Design review of a minibinder for a Dokdonella TetR regulator

The target is a TetR family transcriptional regulator from Dokdonella.

Target sequence: MPTKRRASARERILAAAEHVVMEVGAGNLTLDAVAAAAGVSKGGLLYHFANKEALLKGMVDRHMDQEAERVADVHRRLGGAPATYLRAFIEAAVEMSGKDLHSPAASRSFLAAAANFPSLLDRPRREIAEHFDQLRSAGGNFLLAAVVSLALDGLYFSDIFEFSPLTASERDRLTAELLKLADQAAGC

Starting binder sequence: SAKAIADYLLTFNISPSIKDLVRDIVSNAEERARDSDDDDDAAAAEELATRILRFILYMVERYGIR

Predicted starting complex, target first:
């Protein structure tokens, strides 16, 4: 029988760091706490992540990779045409909403940590730019697609900053409307 | 300054979660300023903190209760 494969040391460290962030926030994360949680030595952690900034950036990268993979998976299920990209993006966002590092609390803690480590915003900025390039390449009504994308961002920010004026039912209906507008933007 | 905007924000009737966020933004920017020998790096941290806090203030004034 094949032996059970273990996650790489790097992946174990990042998974442990996620648990630490969920407990104490990104600003209070320490390399010692993460090493202990991952079951690795301090030296073993430092081989993969030279400092706290590098660890936090690795967490952002892992999170962004997971988001991109989810969008790509949904997009493939929809047939993979450029016209279905925005629908795929919205469906993936709904699937990931409120979970793990998508939680409002985790999002707030990373935002606060960015004041110490502004480089934490580098990858998110690139992902936003790539997203809009995908919207331009979809071959439809780019401005309507941009309106839909920005509205979705507004819903996300309203949760993070606790200012949403919508009931749960209104939020669900708005998300359904955004999906319809995404199809309209694409010419579907 | 970031601290001045944060002090003003803390006078609003906002949730403990948002008060914690406001305090954490200032604490992180102050930590960067203390840890950096580079005046440009410290200034960039202060500017980012200020932008985030001004955005929060806009949202609180628009939707919050004084």
């Amino acid at each position: 029988m094949p032996t059970k494969r273990r996650a790489s040391a790097r992946e174990r460290i990042l998974a442990a760091a996620e648990h630490v962030v969920m407990e104490v926030g990104a600003g209070n994360l320490t390399l010692d706490a993460v090493a202990a949680a991952a079951g690795v030595s301090k030296g073993g952690l430092l081989y993969h992540f030279a400092n706290k900034e590098a660890l936090l950036k690795g967490m952002v990268d892992r999170h962004m990779d997971q988001e991109a993979e989810r969008v790509a998976d949904v997009h493939r299920r929809l047939g993979g045409a450029p016209a279905t990209y925005l629908r795929a993006f919205i469906e993936a966002a709904v699937e990931m909403s409120g979970k793990d590092l998508h939680s409002p609390a985790a999002s707030r803690s990373f935002l606060a940590a960015a004041a110490n480590f502004p480089s934490l915003l580098d990858r998110p900025r690139r992902e936003i730019a790539e997203h809009f390039d995908q919207l331009r390449s979809a071959g439809g009504n780019f401005l309507l697609a941009a309106v839909v994308s920005l509205a979705l961002d507004g819903l996300y920010f309203s949760d993070i900053f606790e200012f949403s004026p919508l009931t749960a039912s209104e939020r669900d209906r708005l998300t359904a409307e955004l999906l319809k507008l995404a199809d309209q933007a694409a010419g579907c | 300054s970031a601290k001045a905007i944060a002090d003003y924000l803390l006078t609003f009737n906002i949730s403990p979660s948002i008060k914690d966020l406001v305090r954490d933004i200032v604490s992180n920017a102050e930590e960067r300023a203390r840890d950096s020998d580079d005046d440009d790096d410290a200034a960039a941290a202060e500017e980012l903190a200020t932008r985030i806090l001004r955005f929060i203030l806009y949202m609180v004034e628009r939707y919050g209760i004084r």

Nothing was measured in a laboratory: the structures and the effect of each change all come from computational prediction.

The first mutant was Ile25Phe + Asn28Gly + Ala29Tyr, in the binder's second helix. Ile25 had packed against target Ala112, Asn28 had hydrogen-bonded to that residue's backbone while touching Ala115 and Asn116, and Ala29 had grazed Ala115. It ranked far lower than the starting design and could not be placed reliably on the target. Two new aromatic rings may have been too bulky opposite these target alanines.

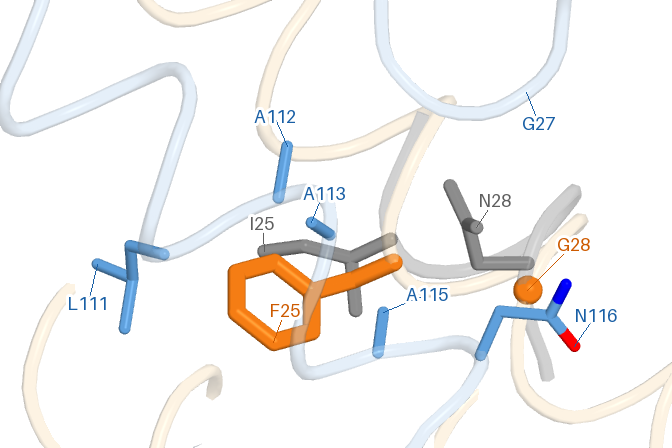
Asn28Gly and Ile25Phe near target Ala112, Ala115 and Asn116, with old side chains gray, new ones orange and target residues blue. Throughout, dashed lines are the polar contacts of just the one model drawn; the description keeps to bonds found in a majority of the models.

In Glu31Gln + Ala45Ser + Phe55Ile, the original Glu31 had hydrogen-bonded to target Asn116, while in the third helix Ala45 had brushed target Ala115 and Phe55 had rested on Phe161. This mutant ranked higher and became the working design. Ser45 donated a hydrogen bond to the Ala115 backbone, Gln31 kept only its packing on Asn116, and Ile55 made no lasting contact. The small hydroxyl was a plausible source of the gain, though it was not tested alone.

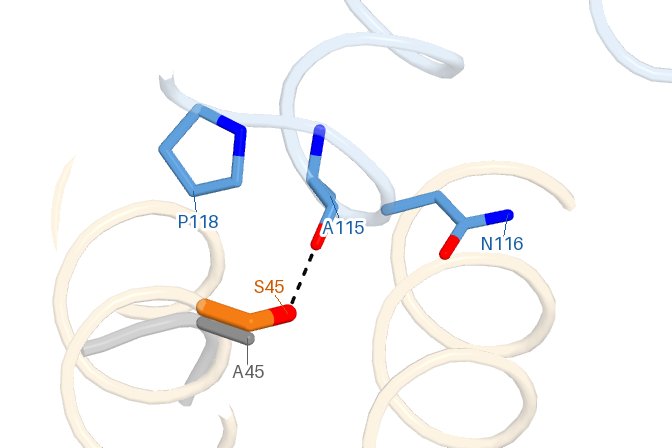
Ala45Ser beside target Ala115, Asn116 and Pro118.

Next came Ile25Glu + Asn28Ser + Arg32Lys + Tyr63Phe. Binder Ile25 and Asn28 had met target Ala112, Arg32 had hydrogen-bonded to Asn116 and touched Phe117, and Tyr63 had lain against Phe163. The set was predicted to be very harmful, and no dependable complex emerged. Burying a carboxylate against alanine was probably costly, and lysine may not have matched arginine's spread of hydrogen-bond donors.

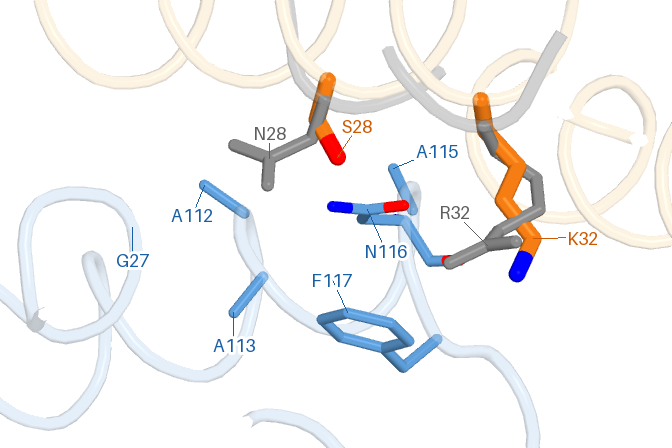
Asn28Ser and Arg32Lys laid onto the earlier design's pose, near target Ala112, Asn116 and Phe117.

Ile18Ala + Leu21Ala + Ile56Leu changed binder residues that had all packed on target Phe161, with Ile18 also reaching Glu162 and Leu21 reaching Arg108. The mutant ranked far lower. Ala21 and Leu56 kept their partners, but Ala18 only skimmed Phe161. Despite added contacts elsewhere, including binder Met59 with target Phe157, the shorter side chains probably left the Phe161 ring poorly covered.

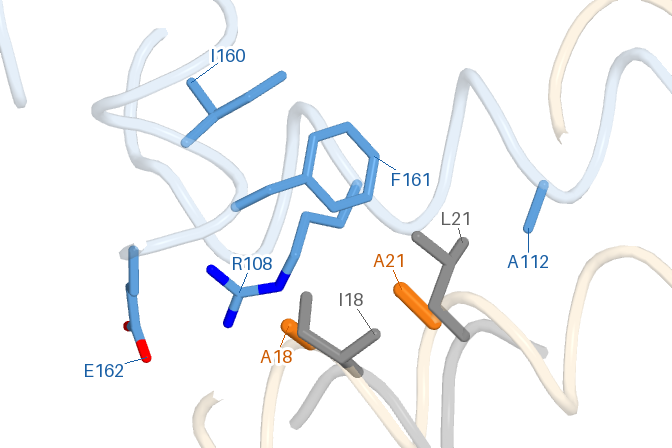
Leu21Ala and Ile18Ala around target Arg108, Phe161 and Glu162.

Leu21Phe + Gln31Glu + Ser45Ala enlarged the leucine lying on target Arg108 and Phe161, and reversed the earlier swaps facing Asn116 and Ala115. The combination was predicted to be harmless, ranking about level, and the working design stayed. Phe21 additionally reached target Leu111 and Ala112. Glu31 regained its hydrogen bond, Ala45 lacked the serine's, and binder Leu48 left target Pro118. Position 21 appeared to have room for a ring, although gains and losses may have cancelled.

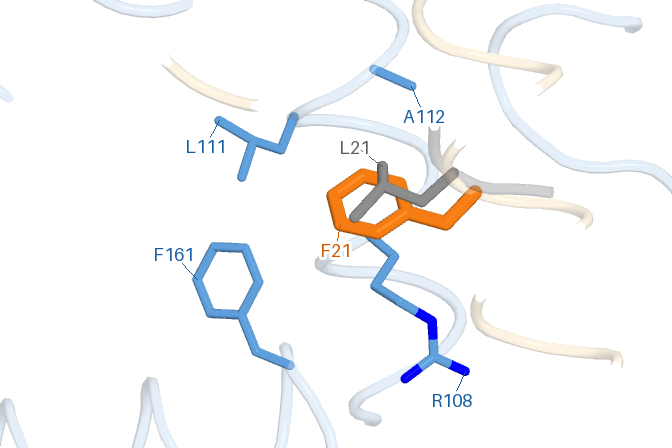
Leu21Phe among target Arg108, Leu111, Ala112 and Phe161.

Before Asp24Met + Ala44Leu + Leu48Lys, binder Asp24 and Ala44 had only light contact with target Ala112 and Pro118, respectively, while Leu48 sat against Ala114, Pro118 and Leu121. This mutant ranked far lower, with no trustworthy binding position. Lysine was the likeliest cause, since it would bring a positive charge into a nonpolar patch near target Arg125.

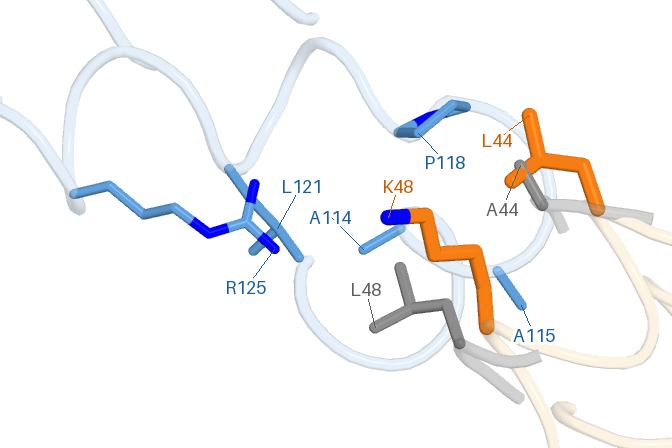
Leu48Lys and Ala44Leu near target Ala114, Pro118, Leu121 and Arg125.

Ser17Arg + Ala29Leu + Ile52Thr replaced a serine hydrogen-bonded to target Glu162, an alanine at the edge of Ala115 and Asn116, and an isoleucine packed on Leu111. The prediction was strongly harmful, and the model found no reliable arrangement of the pair. Threonine may have weakened the hydrophobic contact, leucine may have crowded position 29, and arginine could have been repelled by target Arg108.

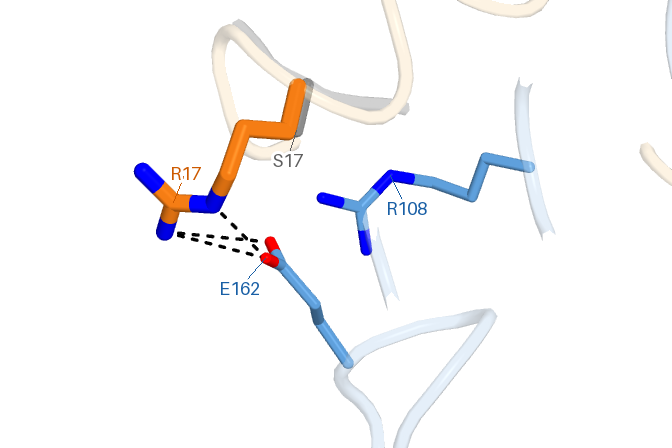
Ser17Arg near target Arg108 and Glu162.

The mutant Ile25Val + Asn28Trp + Gln31Asn + Ala49Val altered the binder face opposite the target's alanines. Ile25 and Asn28 had contacted target Ala112, Gln31 had touched Asn116, and Ala49 had just reached Ala115. It ranked far lower, and its placement was uncertain. Tryptophan, the largest change, may have held the helices apart, though the extra bulk at 49 could also have mattered.

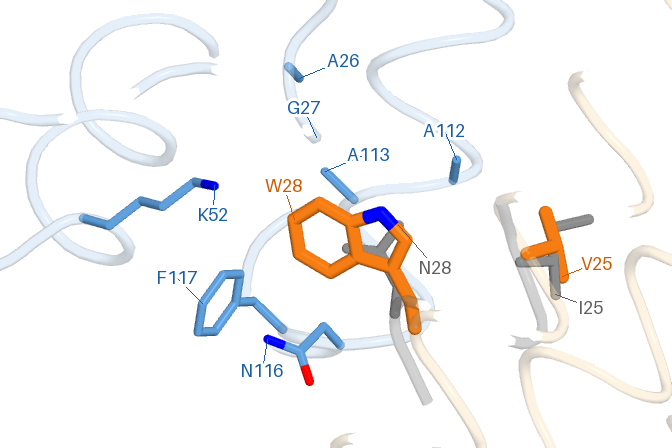
Asn28Trp and Ile25Val near target Ala112, Ala113 and Asn116.

In Ser17Leu + Ile18Thr + Ile25Glu + Met59Ala, the outgoing Ser17 had hydrogen-bonded to target Glu162, Ile18 had covered Phe161 and Glu162, Ile25 had met Ala112, and Met59 had spanned Phe161 and Phe163. These swaps were predicted to be very harmful, leaving no credible complex. They probably stripped too much cover from the target's phenylalanines while again setting a charge against Ala112.

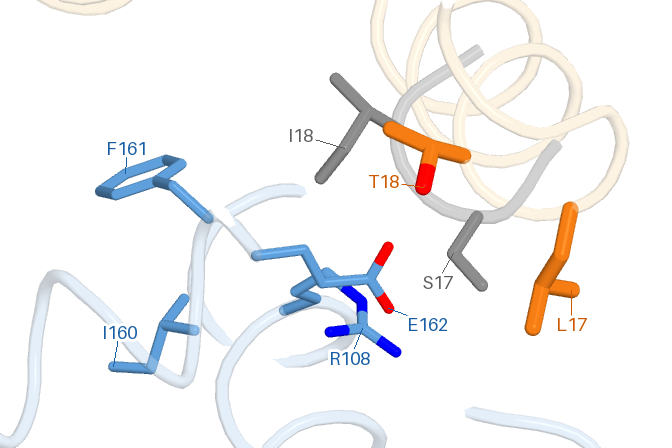
Ile18Thr and Ser17Leu laid onto the earlier design's pose, beside target Arg108, Phe161 and Glu162.

Ile18Met + Asn28Ala + Met59Gln revisited the binder isoleucine on target Phe161 and Glu162, the asparagine bonded to the Ala112 backbone, and the methionine on Phe161 and Phe163. It ranked lower. Met18 kept only Phe161, Gln59 kept only Phe163, and Ala28 touched Ala115 and Asn116 but lost Ala112. Binder Ile55 picked up target Phe161, which apparently did not offset the thinner packing.

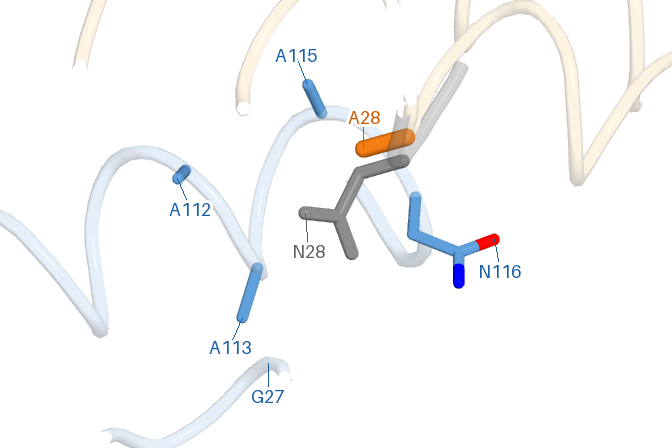
Asn28Ala opposite target Ala112, Ala115 and Asn116.

Ile18Met + Ile25Val + Ala44Glu + Val60Ala followed. Binder Ile18 had packed on target Phe161 and Glu162, Ile25 had packed on Ala112, Ala44 had grazed Pro118, and Val60 had no regular partner. The mutant was predicted to be helpful and became the working design. Met18 and Val25 preserved the old contacts, Glu44 packed against Pro118, and Ile55 reached Phe161, while Ala60 stayed clear. Glutamate's longer stem may have improved the fit. Met18 and Val25 had each appeared in a lower-ranked mutant, which suggested that accompanying swaps mattered in those losses.

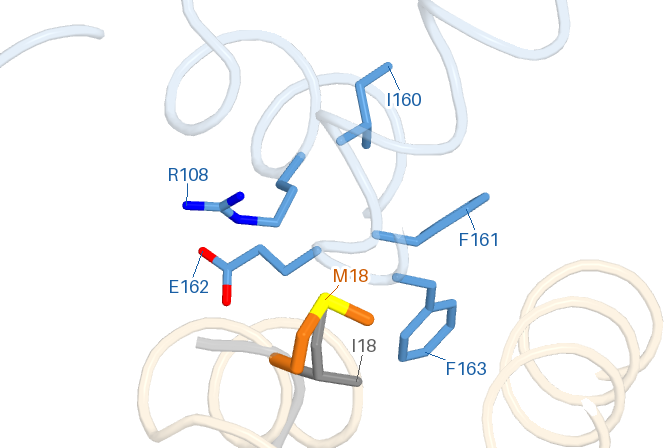
Ile18Met near target Arg108, Phe161 and Glu162.

With Ser17Asp + Arg32Gln + Ile65Val, the residues replaced were a serine loosely adjoining target Arg108 and Glu162, an arginine that touched Phe117 and hydrogen-bonded to the Asn116 backbone, and a loop isoleucine with no stable contact. The result ranked far lower. Asp17 formed a salt bridge with Arg108 but sat near the like-charged Glu162. Gln32 merely packed on Asn116, Val65 reached Phe163, and binder Asn28 lost its packing on Ala112 while gaining a backbone hydrogen bond to Asn116. Repulsion and the loss of arginine's contacts probably outweighed the additions.

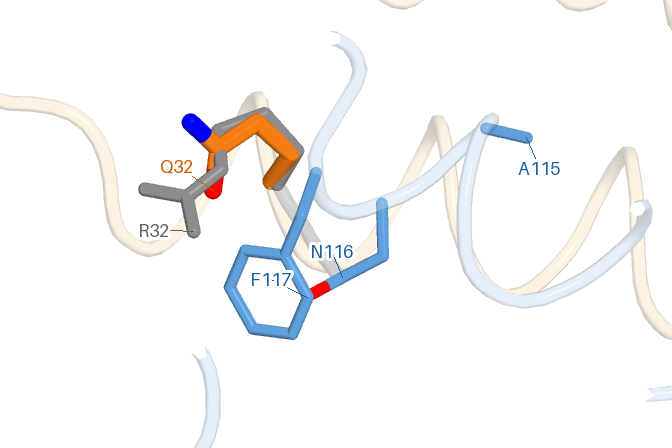
Arg32Gln beside target Ala115, Asn116 and Phe117.

Asn28Gly + Ile55Phe + Met59Glu removed the side chain bonded to the target Ala112 backbone, restored phenylalanine where isoleucine had touched Phe161, and replaced a methionine resting on Phe163. This mutant ranked higher and took over as the working design. Phe55 packed on target Phe157 and Phe161, and Glu59 lay along Phe161 and Phe163, presumably through its nonpolar stem. Gly28 made little contact, but binder Ile14 and Met18 reached Phe163, and Arg32 added a backbone hydrogen bond to Asn116. Glycine may have allowed a closer approach, or better aromatic packing may have paid for it. Either way, the Asn28 hydrogen bond was dispensable here.

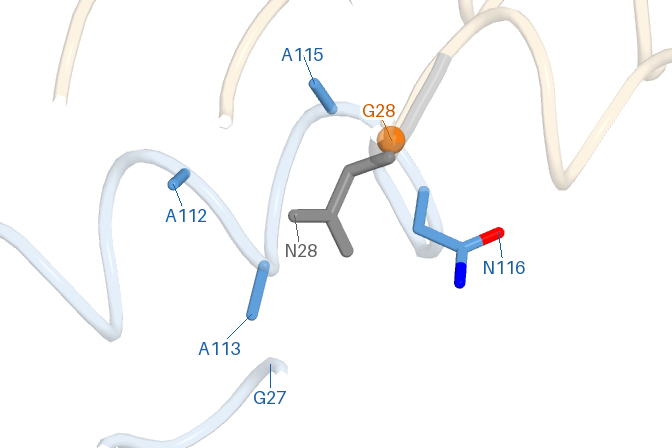
Asn28Gly opposite target Ala112, Ala115 and Asn116.

In Ser17Pro + Leu21Ile + Gly28Phe, binder Ser17 had been on the fringe of target Arg108 and Glu162, Leu21 had packed on Arg108, Ala112 and Phe161, and Gly28 had lightly met Ala115 and Asn116. The set was predicted to be harmful. Pro17 remained peripheral, and Ile21 lost Phe161. Phe28 packed on target Gly27, Ala112, Ala115 and Asn116, yet binder Gln31 lost Asn116, Arg32 lost its added backbone bond, and Met18 lost Phe163. The ring may have made its contacts by displacing its neighbours.

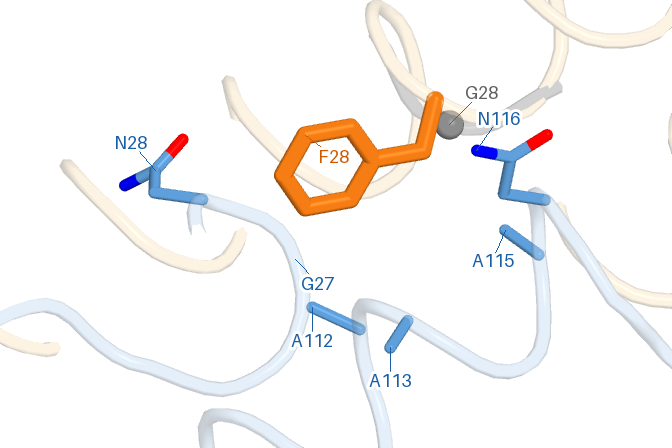
Gly28Phe near target Gly27, Ala112, Ala115 and Asn116.

Gly28Ile + Ala29Phe + Leu48Ala enlarged two binder residues that had skimmed target Ala115 and Asn116, and shortened the leucine on Ala114, Pro118 and Leu121. It ranked far lower. Ile28 packed on Ala112 and Asn116, Phe29 found no consistent partner, and Ala48 retained only Pro118. Binder Gln31 and Arg32 lost contacts with Asn116, Ile52 met target Ala114 and Ala115, and binder Arg51 came near the like-charged target Arg125. Added bulk on one helix and a gap on the other probably shifted the binder.

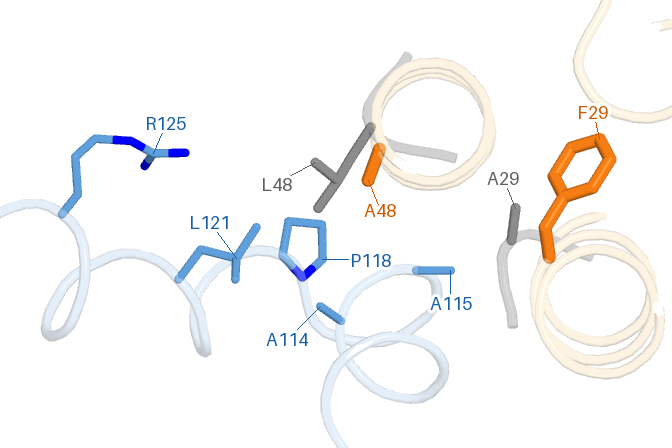
Leu48Ala and Ala29Phe near target Ala114, Ala115, Pro118 and Leu121.

Ser17Asp + Ala29Ser + Arg32Leu + Tyr63Gly changed two marginal binder residues, near target Glu162 and Ala115, and two well-connected ones. Arg32 had formed a salt bridge with target Glu53 and hydrogen bonds with Asn116, while Tyr63 had packed on Ser158, Phe163 and Pro165. Predicted to be very harmful, the mutant had no well-defined position on the target. Leucine could not supply arginine's polar interactions, nor glycine the ring's surface, so both ends of the interface probably suffered.

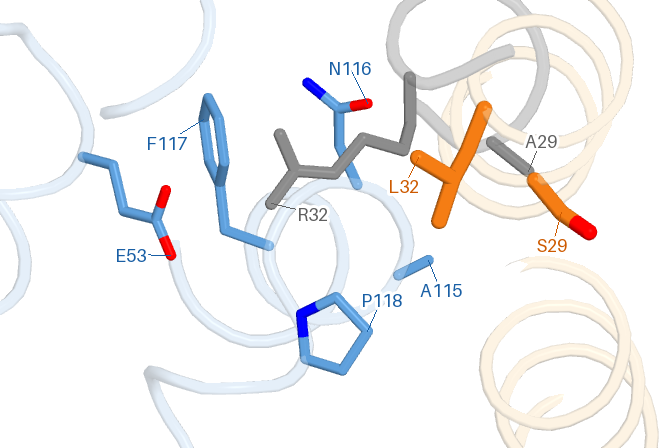
Arg32Leu and Ala29Ser near target Glu53, Asn116 and Phe117.

For Leu21Arg + Glu44Ala + Leu48Tyr, the previous Leu21 had contacted target Arg108, Ala112 and Phe161, Glu44 had rested on Pro118, and Leu48 had covered Ala114, Pro118 and Leu121. The mutant ranked far lower and yielded no reliable complex. Arginine would have faced the like charge of Arg108, and tyrosine may have been too large for the leucine's site.

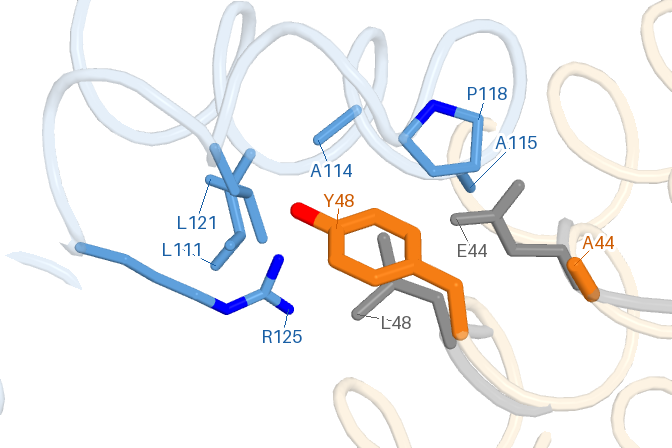
Leu48Tyr and Glu44Ala laid onto the earlier design's pose, near target Ala114, Pro118 and Leu121.

Gly28Ile + Glu44Tyr + Ile56Met replaced the glycine beside target Ala115 and Asn116, the glutamate on Pro118, and the isoleucine against Phe161 and Phe163. This too was predicted to be very harmful, with the binder's placement unresolved. No contacts were available to explain it, though crowding at 28 would fit the earlier isoleucine result.

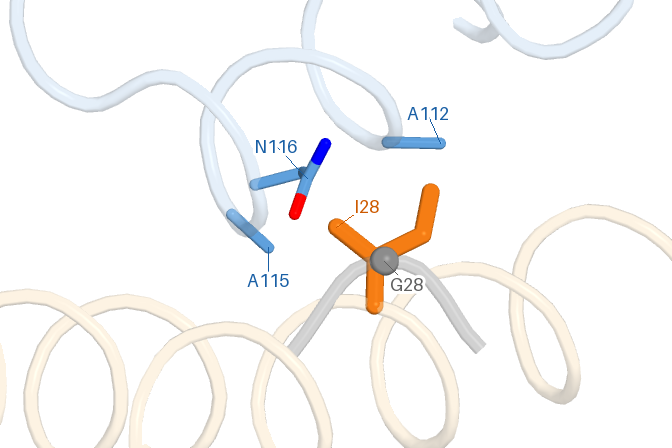
Gly28Ile opposite target Ala112, Ala115 and Asn116.

The best design overall was the working design reached with Asn28Gly + Ile55Phe + Met59Glu. It ranked far higher than the start and had a confidently predicted interface. Its net changes were Ile18Met + Ile25Val + Asn28Gly + Glu31Gln + Ala44Glu + Ala45Ser + Met59Glu + Val60Ala.

Final binder sequence: SAKAIADYLLTFNISPSMKDLVRDVVSGAEQRARDSDDDDDAAESEELATRILRFILYEAERYGIR

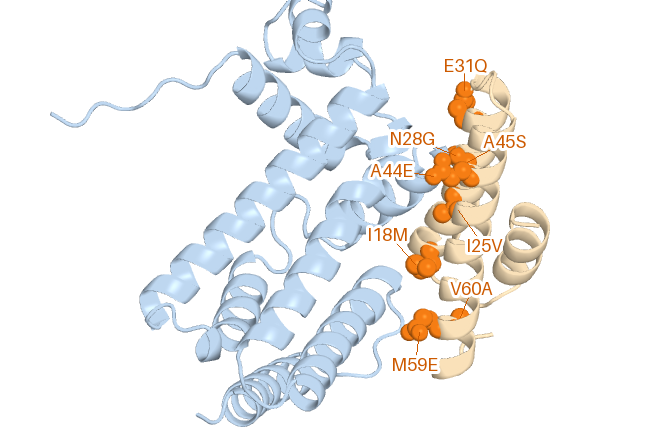
The whole final complex, with the target pale blue, the binder pale orange and the side chains that differ from the start as orange spheres.

Because swaps always came in groups, preferences at single positions remain inferences. The predictions favored broad, mostly hydrophobic cover over target Phe157, Phe161 and Phe163, supplied by binder Ile14, Met18, Leu21, Phe55, Ile56 and Tyr63, with Glu59 alongside. Position 21 tolerated phenylalanine. They also favored leucine at 48 against target Ala114, Pro118 and Leu121, isoleucine at 52 against Leu111, and valine or isoleucine at 25 against Ala112. Opposite target Ala115 and Asn116, small residues did best, with glycine at 28 and alanine at 29.

The favored polar contacts were binder Arg32 with target Glu53 and Asn116, Ser45 with the Ala115 backbone, and Ser15 with Glu162, while Gln31 and Glu44 packed on Asn116 and Pro118. The predictions argued against bulk at 28 or 29, charge at 21, 25 or 48, and trimming the side chains that covered the target's hydrophobic patches. Every mutant that replaced Ser17, Arg32, Leu48 or Tyr63 ranked lower, so the predictions favored leaving those in place.